Antibody side chains at the surface of a bacterial PqqD family protein

The target is a bacterial PqqD family protein: MTDEPSFATVRPRRLLEWREEDGRCVLLRPRLGSSRLARWVAGLGGDPYYRIRLDEVGTLIWKACDGQTALADIVARMRKRFGDQVEPADRRLAQFVRKMVKGRMITVDHPEETGDRRQETGGAGGLRRL

The starting binder is an antibody Fv with a heavy and a light chain: VH: QVQLVQSGAEVKKPGASVKVSCKASGYDFRYSDINWVRQAPGQGLEWMGEIDNLTDETYYDEKFQGRVTMTRDTSISTAYMELSRLRSDDTAVYYCARAFIFEPNYLDYWGQGTTVTVSS VL: DIQMTQSPSFLSASVGDRVTITCRASQSISNLLAWYQQKPEKAPKRLIYKASTLASGVPSRFSGSGSGTEFTLTISSLQPEDFATYYCQQVFSDPYTFGQGTKLEIK

This is the structural model for those sequences.
Amino acid sequence: MTDEPSFATVRPRRLLEWREEDGRCVLLRPRLGSSRLARWVAGLGGDPYYRIRLDEVGTLIWKACDGQTALADIVARMRKRFGDQVEPADRRLAQFVRKMVKGRMITVDHPEETGDRRQETGGAGGLRRL
Amino acid sequence: QVQLVQSGAEVKKPGASVKVSCKASGYDFRYSDINWVRQAPGQGLEWMGEIDNLTDETYYDEKFQGRVTMTRDTSISTAYMELSRLRSDDTAVYYCARAFIFEPNYLDYWGQGTTVTVSS
Amino acid sequence: DIQMTQSPSFLSASVGDRVTITCRASQSISNLLAWYQQKPEKAPKRLIYKASTLASGVPSRFSGSGSGTEFTLTISSLQPEDFATYYCQQVFSDPYTFGQGTKLEIK
Repeated sequence: MTDEPSFATVRPRRLLEWREEDGRCVLLRPRLGSSRLARWVAGLGGDPYYRIRLDEVGTLIWKACDGQTALADIVARMRKRFGDQVEPADRRLAQFVRKMVKGRMITVDHPEETGDRRQETGGAGGLRRL
Repeated sequence: QVQLVQSGAEVKKPGASVKVSCKASGYDFRYSDINWVRQAPGQGLEWMGEIDNLTDETYYDEKFQGRVTMTRDTSISTAYMELSRLRSDDTAVYYCARAFIFEPNYLDYWGQGTTVTVSS
Repeated sequence: DIQMTQSPSFLSASVGDRVTITCRASQSISNLLAWYQQKPEKAPKRLIYKASTLASGVPSRFSGSGSGTEFTLTISSLQPEDFATYYCQQVFSDPYTFGQGTKLEIK
């Protein structure tokens, strides 16, 4: 059986804390490399985060990255919500996901990894348990 | 079954160009990166660059910038690497290898390699 | 660029031995490291990815550990087919550099 990763099987999952402001997501990337250290700095009155503001399309994609929604289903949501203005939707999603994976803002789960039975912590700072 | 099949060995003179092909089968070619890695005789592995088959974006090691071009043709599931202005120290085996485009570049399947010999 | 340094460069061992190969990164790469095995005149074969995850079809005597800057590949009981050259590769940032290799020979 060939369980190759595909748009039908890959489920992206968020790795950063975020807030929603006026219908748009704002991602909170720690300046100091960990969310625990960032919270300690915030307790001292500093600003421990770089803020990454997403547009409407990015916000929909980010919210759908819950570790349970396949890329193919995310594309379908993009098309339903935004119509032709997101086409080519699969390429647009792929670029977003690739950038977010490279930036360690999301991770992907796919068939090869589900056999490990590892769990990852949600939110900031972690992949599923390796 | 995933397979990457490369074009045959090449003998070139200094100053020439070589274009190596890498034909993929057994998976959806569009959702992969093809990386190119070379190995000079008796030496280690050297990453050259990659191409995102879905978006056509390329990323090259600075060492090869200006001499290497990586392309693909999704209609025949084939990636290409062209190296120009060849020198004798470009003599190597050139490998293509794939990664899933939404993961780090873990190279899970490799081509058989293409020997390129540059001699005067 | 991130430099990857393997040690030892050469290792001589007997069938049945426990073998450990070390790979050190010039900066933290989290767990974004893979190990490859290459036999003479063959393409490399992936053994380990994510520092410690065994690739499909790889014997369980192979294991990987480490994070940050220091990583190890361990073969718990060396077999005749394990004589090869081993490479680590960081996949944290391009260029995705390899270690210089560790040649494992039969004693």

The site combines hydrophobic target residues, including Phe7, Val10, Leu71, Ala94, Val97, Val101 and Val108, with charged ones: basic Arg91, Arg98, Lys102 and Arg104, and acidic Glu4 and Asp109. Binder residues are always marked heavy or light, and all others belong to the target. Numbering runs sequentially along each chain and follows no antibody scheme.

All structures and binding effects here are computed, not measured in a laboratory. Each candidate is made from and compared with the template, the best design so far.

The first candidate swaps heavy glutamate 103 to serine in CDR-H3, the third heavy binding loop. The glutamate rests against Val108, hydrogen bonds to His110 and lies near the like-charged Glu113. Predicted affinity is about the same, so the template stays. The serine only grazes Val101 and Lys102, and a shifted pose pairs light Asp94 with Arg128. Better electrostatics may offset the lost contacts.

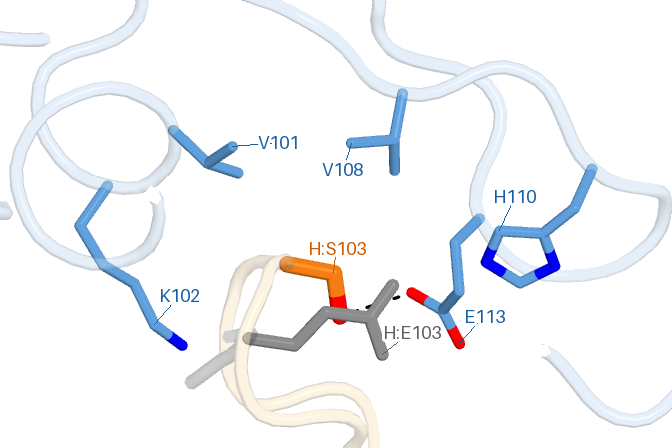
Heavy glutamate 103 (gray) to serine (orange), with target Val101, Lys102, Val108, His110 and Glu113 in blue. The close-ups each come from a single predicted structure, whose polar contacts are dashed; the description keeps to bonds found in a majority of the models.

Heavy arginine 98 to asparagine, at the base of CDR-H3, replaces a residue that forms a salt bridge with Glu4. This candidate is predicted to bind more weakly and is dropped. No reliable pose emerges, though the missing charge is a plausible cause.

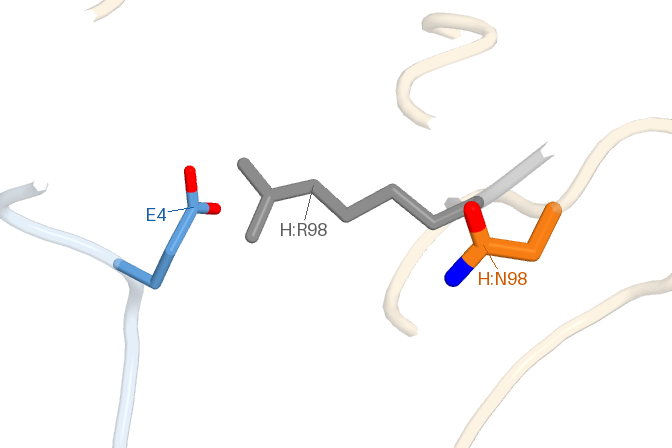
Heavy arginine 98 to asparagine, with target Glu4.

Heavy phenylalanine 100 to tyrosine adds a hydroxyl to a CDR-H3 ring lying against Pro5 and Val10. The predicted effect is neutral, and the swap is not kept. The tyrosine hydrogen bonds to the Pro5 backbone but leaves Val10. Elsewhere light Lys50 pairs with Asp109 while heavy Ile101 loses a backbone hydrogen bond, so gains and losses may cancel.

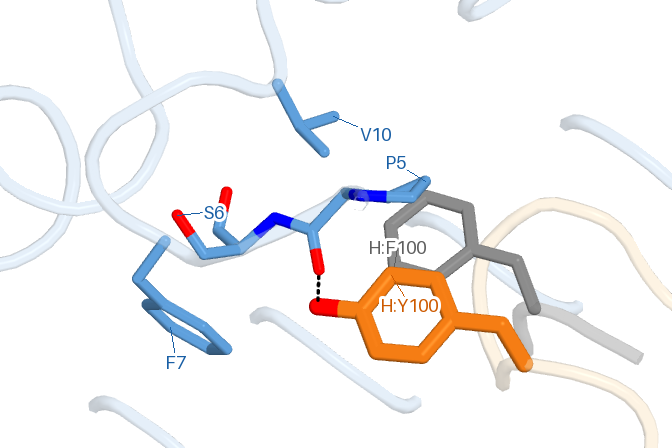
Heavy phenylalanine 100 to tyrosine, with target Pro5, Ser6, Phe7 and Val10.

Heavy arginine 98 to tyrosine puts an aromatic ring in place of the partner of Glu4. Predicted affinity is lower, and the arginine stays. The pose is uncertain, but neither tyrosine nor asparagine is charged, which suggests that this template benefits from the salt bridge.

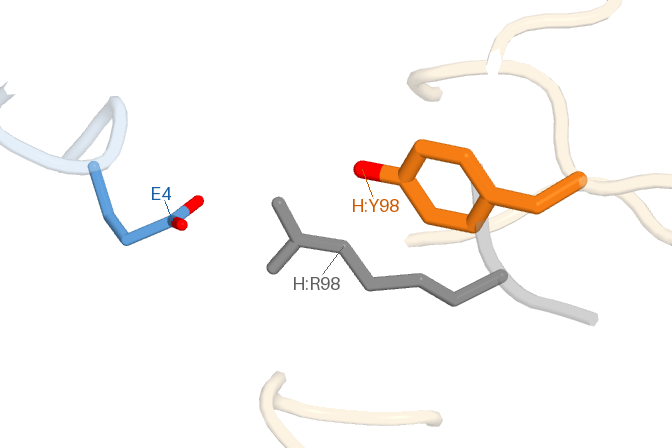
Heavy arginine 98 to tyrosine, with target Glu4.

Heavy phenylalanine 102 to aspartate changes a CDR-H3 ring nestled among Phe7, Leu71, Ala94, Val97, Val108 and target Arg98. The swap is predicted to destabilize the complex and is discarded. The binder cannot be placed with confidence, but burying a carboxylate in this hydrophobic patch would probably be costly.

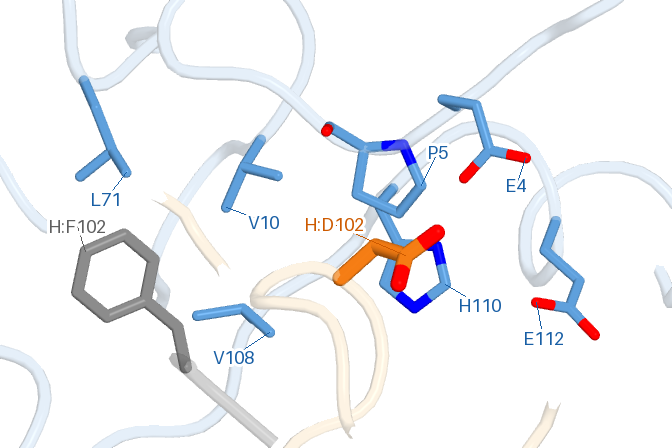
Heavy phenylalanine 102 to aspartate, laid onto the template's pose, with target Val10, Leu71 and Val108.

Heavy phenylalanine 102 to serine offers the same patch a small, uncharged side chain. It is computed to be unfavorable and is set aside. There is no dependable structure, although serine presumably leaves the patch uncovered in this template.

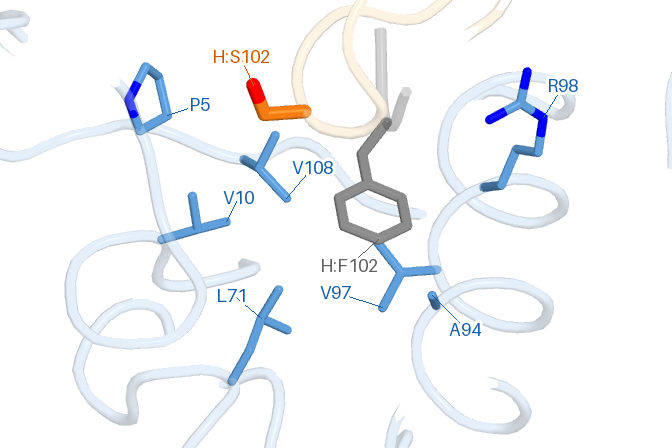
Heavy phenylalanine 102 to serine, with target Leu71, Ala94, Val97 and Val108.

The next candidate combines heavy phenylalanine 102 to tyrosine, on that patch, with light threonine 53 to serine, at a CDR-L2 position without steady target contact. The predicted effect is negative, and neither is kept. A buried hydroxyl could be responsible, but the pose is unresolved and the swaps cannot be separated.

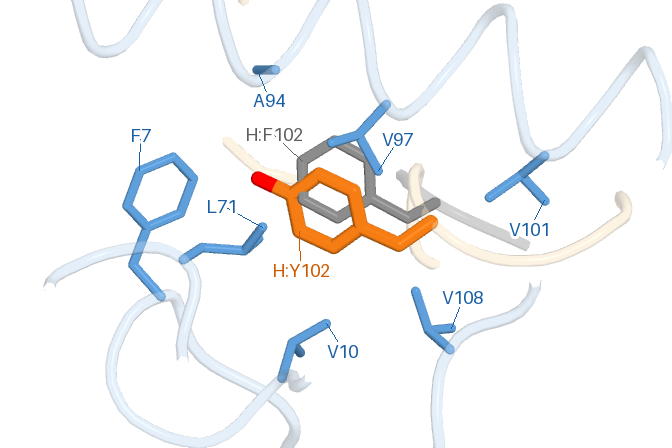
Heavy phenylalanine 102 to tyrosine, with target Phe7, Leu71, Ala94 and Val97.

Heavy glutamate 103 to glycine comes together with heavy proline 104 to glutamate. The original glutamate contacts Val108 and His110, while the proline just brushes Val101. Predicted affinity hardly changes, and the template stands. The glycine makes little contact, but heavy Glu104 meets Val108 and hydrogen bonds to Thr107, perhaps standing in for the glutamate removed next door.

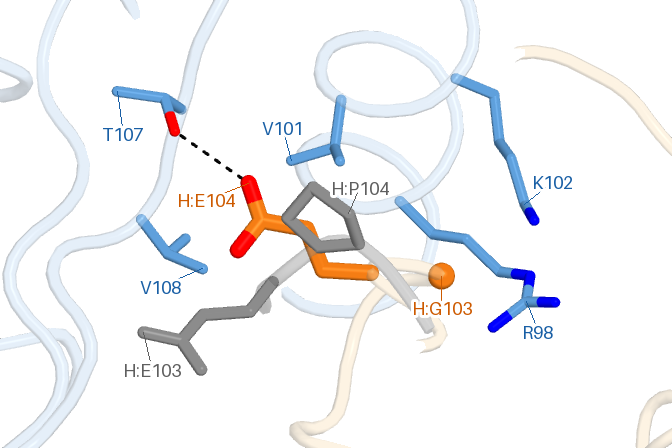
Heavy glutamate 103 to glycine and proline 104 to glutamate, with the old binder laid onto the new pose, near target Val101, Thr107 and Val108.

Heavy phenylalanine 102 to leucine, on the hydrophobic patch, is paired with heavy asparagine 105 to histidine, at a CDR-H3 position with no lasting contact. The pair is predicted to bind more weakly and is dropped. Leucine may cover the patch less fully than a ring, but without a trustworthy pose or separate swaps, the cause remains open.

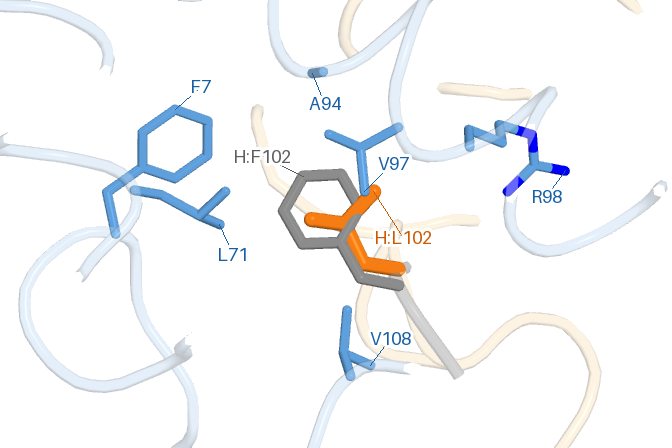
Heavy phenylalanine 102 to leucine, with target Phe7, Leu71, Ala94 and Val97.

Heavy phenylalanine 100 to tryptophan enlarges the ring that touches Pro5 and Val10. This candidate is predicted to bind more tightly and becomes the template. The indole keeps both contacts and reaches Val108 and His110, so its broader surface probably supplies what tyrosine could not. As the pose adjusts, heavy Pro104 settles against Val101 and Lys102, light Leu32 meets Arg104, and heavy Phe102 leaves Phe7.

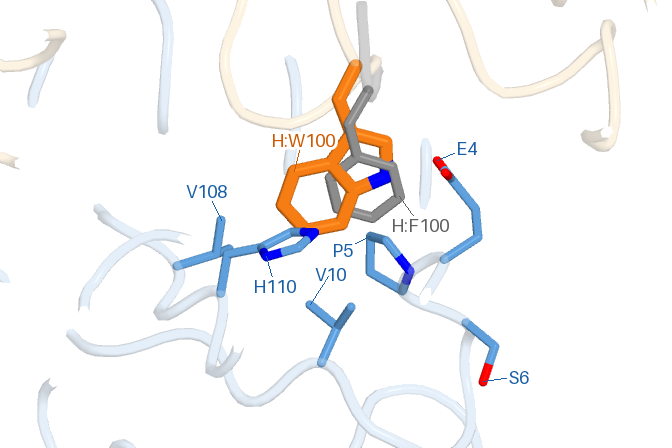
Heavy phenylalanine 100 to tryptophan, with target Pro5, Val10, Val108 and His110.

On this template, heavy phenylalanine 102 to serine removes a ring contacting Leu71, Ala94, Val97, Val108 and target Arg98. Predicted affinity is far lower, and the swap is rejected. No clear pose results, but heavy Trp100 apparently cannot make up for a vacant patch.

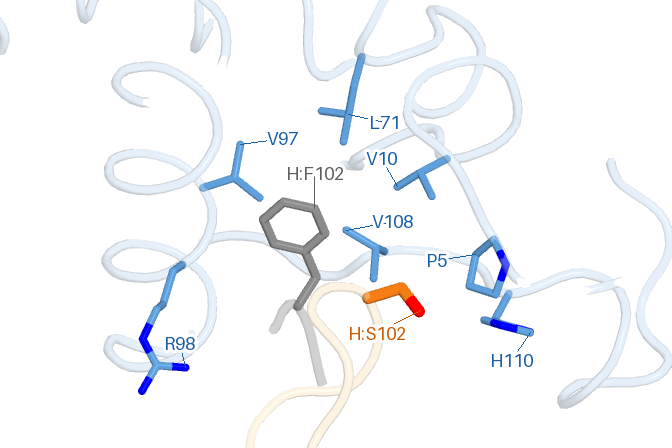
Heavy phenylalanine 102 to serine, laid onto the template's pose, with target Leu71, Val97, Arg98 and Val108.

Light leucine 32 to tyrosine alters the CDR-L1 residue leaning on Arg104. The swap is predicted to stabilize the complex and is carried forward. The tyrosine lies against the same arginine in a shifted pose. Aromatic faces interact well with guanidinium groups, which may explain the gain, although the contacts alone do not show why.

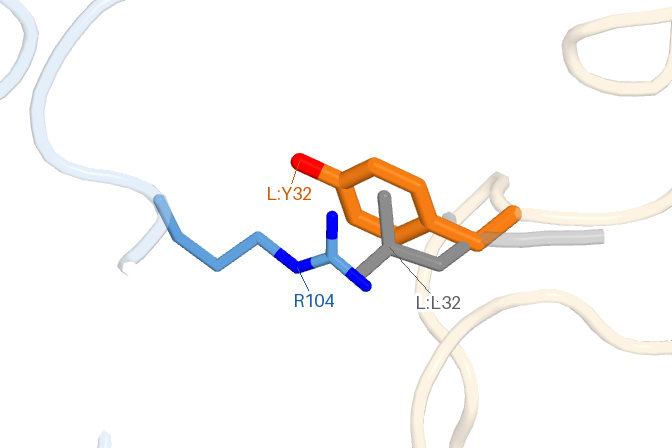
Light leucine 32 to tyrosine, with target Arg104.

Heavy leucine 54 to glutamate, in CDR-H2, accompanies heavy isoleucine 101 to phenylalanine, in CDR-H3. The leucine touches Arg91 and Gln95, and the isoleucine holds target Arg98 through packing and a backbone hydrogen bond. The predicted effect is positive, and both swaps enter the template. Heavy Glu54 forms a salt bridge with Arg91 and a hydrogen bond with Gln95, while heavy Phe101 keeps the old contacts and adds Ala94. Lys102 also changes partners, from heavy Glu50 to heavy Asp52. Matched charge and extra hydrophobic surface could each help, so neither swap takes sole credit.

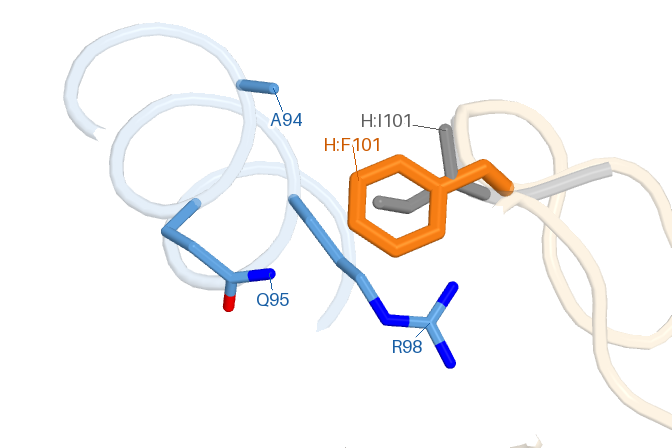
Heavy isoleucine 101 to phenylalanine, with target Ala94, Gln95 and Arg98.

Heavy proline 104 to alanine replaces a rigid residue that sits against Val101. It is computed to be strongly unfavorable, and the proline stays. The alanine scarcely reaches Val101 and Arg104, and Lys102 leaves heavy Asp52 for heavy Asp33 and heavy Asn105. Proline probably supplies packing and loop shape in this template. The need seems to depend on context, since its earlier replacement by glutamate, beside a glycine, was tolerated.

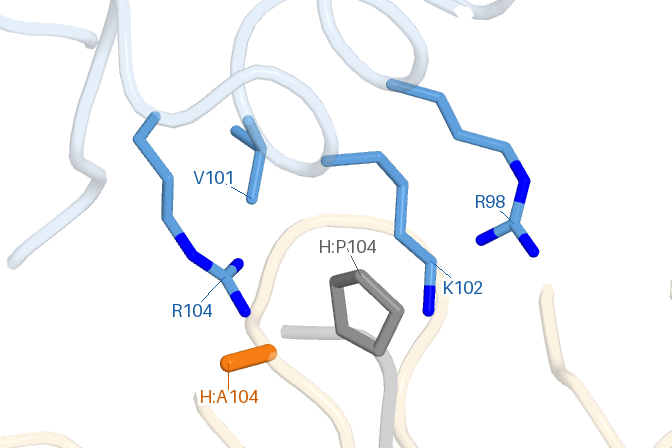
Heavy proline 104 to alanine, with target Arg98, Val101, Lys102 and Arg104.

Light lysine 50 to leucine changes a CDR-L2 residue that hydrogen bonds to the Val108 backbone. Predicted affinity is lower, so the lysine is retained. Leucine finds no steady contact, and the bridge from heavy Asp52 to Lys102 disappears. This edge of the site likely prefers a hydrogen bond donor.

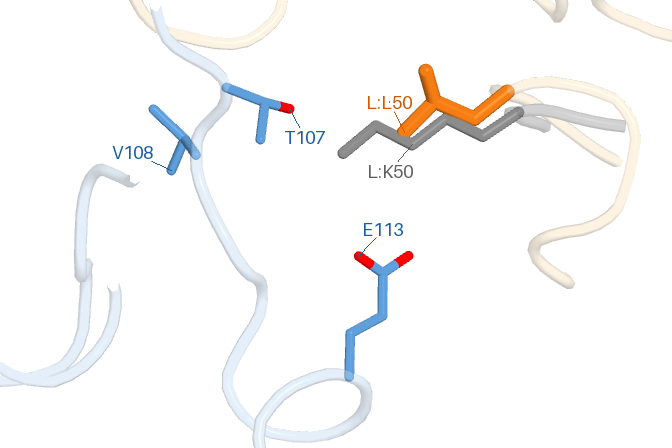
Light lysine 50 to leucine, with target Thr107, Val108 and Glu113.

Heavy phenylalanine 102 to serine is made in the current template, where the ring touches Leu71, Ala94, Val97 and Val108. The candidate is predicted to bind more tightly and becomes the template. The serine rests against Val10, and heavy Phe101 now covers Phe7, Leu71, Ala94 and Val97. In CDR-H1, heavy Tyr31 gains contact with Phe7 and a hydrogen bond to Asp90, and heavy Arg30 meets Arg91, although heavy Arg98 loses its bridge to Glu4. The likely reason for the reversal is that a neighboring ring can now take over the patch. Both earlier serine candidates had isoleucine at heavy position 101.

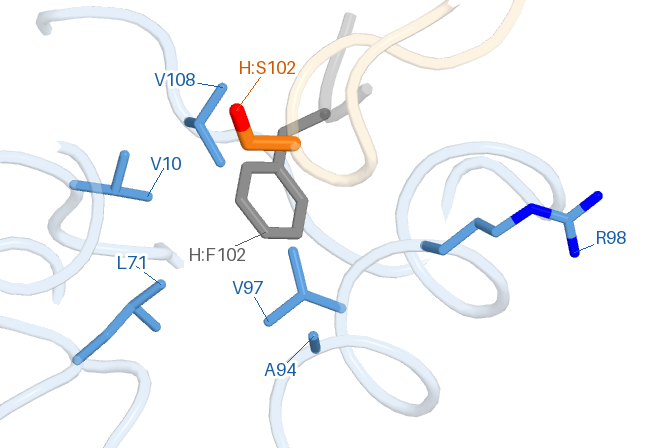
Heavy phenylalanine 102 to serine, with target Val10, Leu71, Ala94, Val97 and Val108.

Heavy tyrosine 27 to threonine shrinks a CDR-H1 residue with no consistent target contact. Predicted affinity is essentially unchanged, and the swap is not adopted. The threonine hydrogen bonds to Glu4 and heavy Arg98 regains its bridge there, but heavy Glu54 loses Arg91 and heavy Trp100 loses a hydrogen bond to Ser6. One set of polar contacts seems to be traded for another.

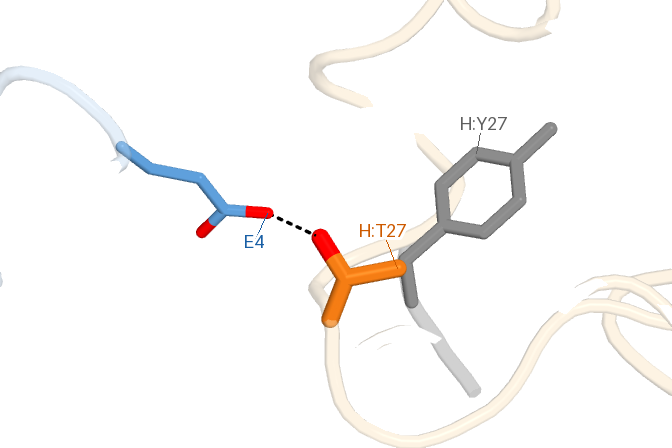
Heavy tyrosine 27 to threonine, with target Glu4.

The best design carries heavy Glu54, heavy Trp100, heavy Phe101, heavy Ser102 and light Tyr32. It is predicted to bind far more tightly than the start, with a confidently modelled interface.

Its sequence is: VH: QVQLVQSGAEVKKPGASVKVSCKASGYDFRYSDINWVRQAPGQGLEWMGEIDNETDETYYDEKFQGRVTMTRDTSISTAYMELSRLRSDDTAVYYCARAWFSEPNYLDYWGQGTTVTVSS VL: DIQMTQSPSFLSASVGDRVTITCRASQSISNYLAWYQQKPEKAPKRLIYKASTLASGVPSRFSGSGSGTEFTLTISSLQPEDFATYYCQQVFSDPYTFGQGTKLEIK

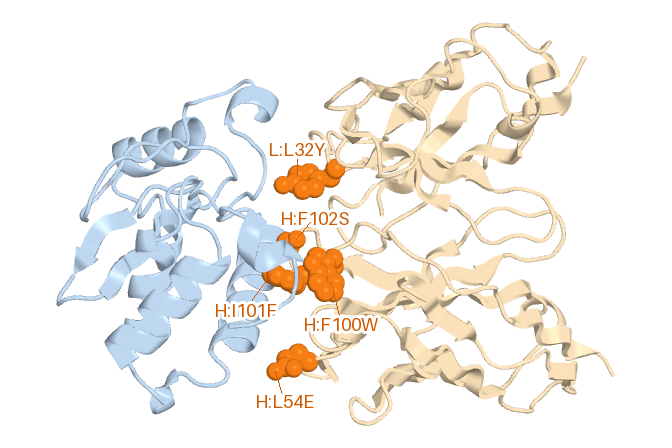
The final complex, with the target pale blue, the binder pale orange and side chains that differ from the start as orange spheres.

The predictions favor, above all, a phenylalanine from CDR-H3 on the patch around Leu71, Ala94 and Val97. Heavy position 102 can supply it, but the preferred arrangement has the ring at heavy 101 and a small serine at heavy 102. Around this anchor they favor a broad tryptophan at heavy 100, proline at heavy 104 against Val101, and tyrosine at light 32 against Arg104.

At the rim, the favored design matches charges. Heavy Asp33 and heavy Asp52 pair with target Arg98, heavy Glu50 with Lys102, heavy Glu54 with Arg91, and light Lys50 with Asp109. The predictions argue against removing the anchoring ring when no neighbor can replace it, putting alanine at heavy 104, making light 50 hydrophobic and, at least in the starting design, neutralizing heavy Arg98.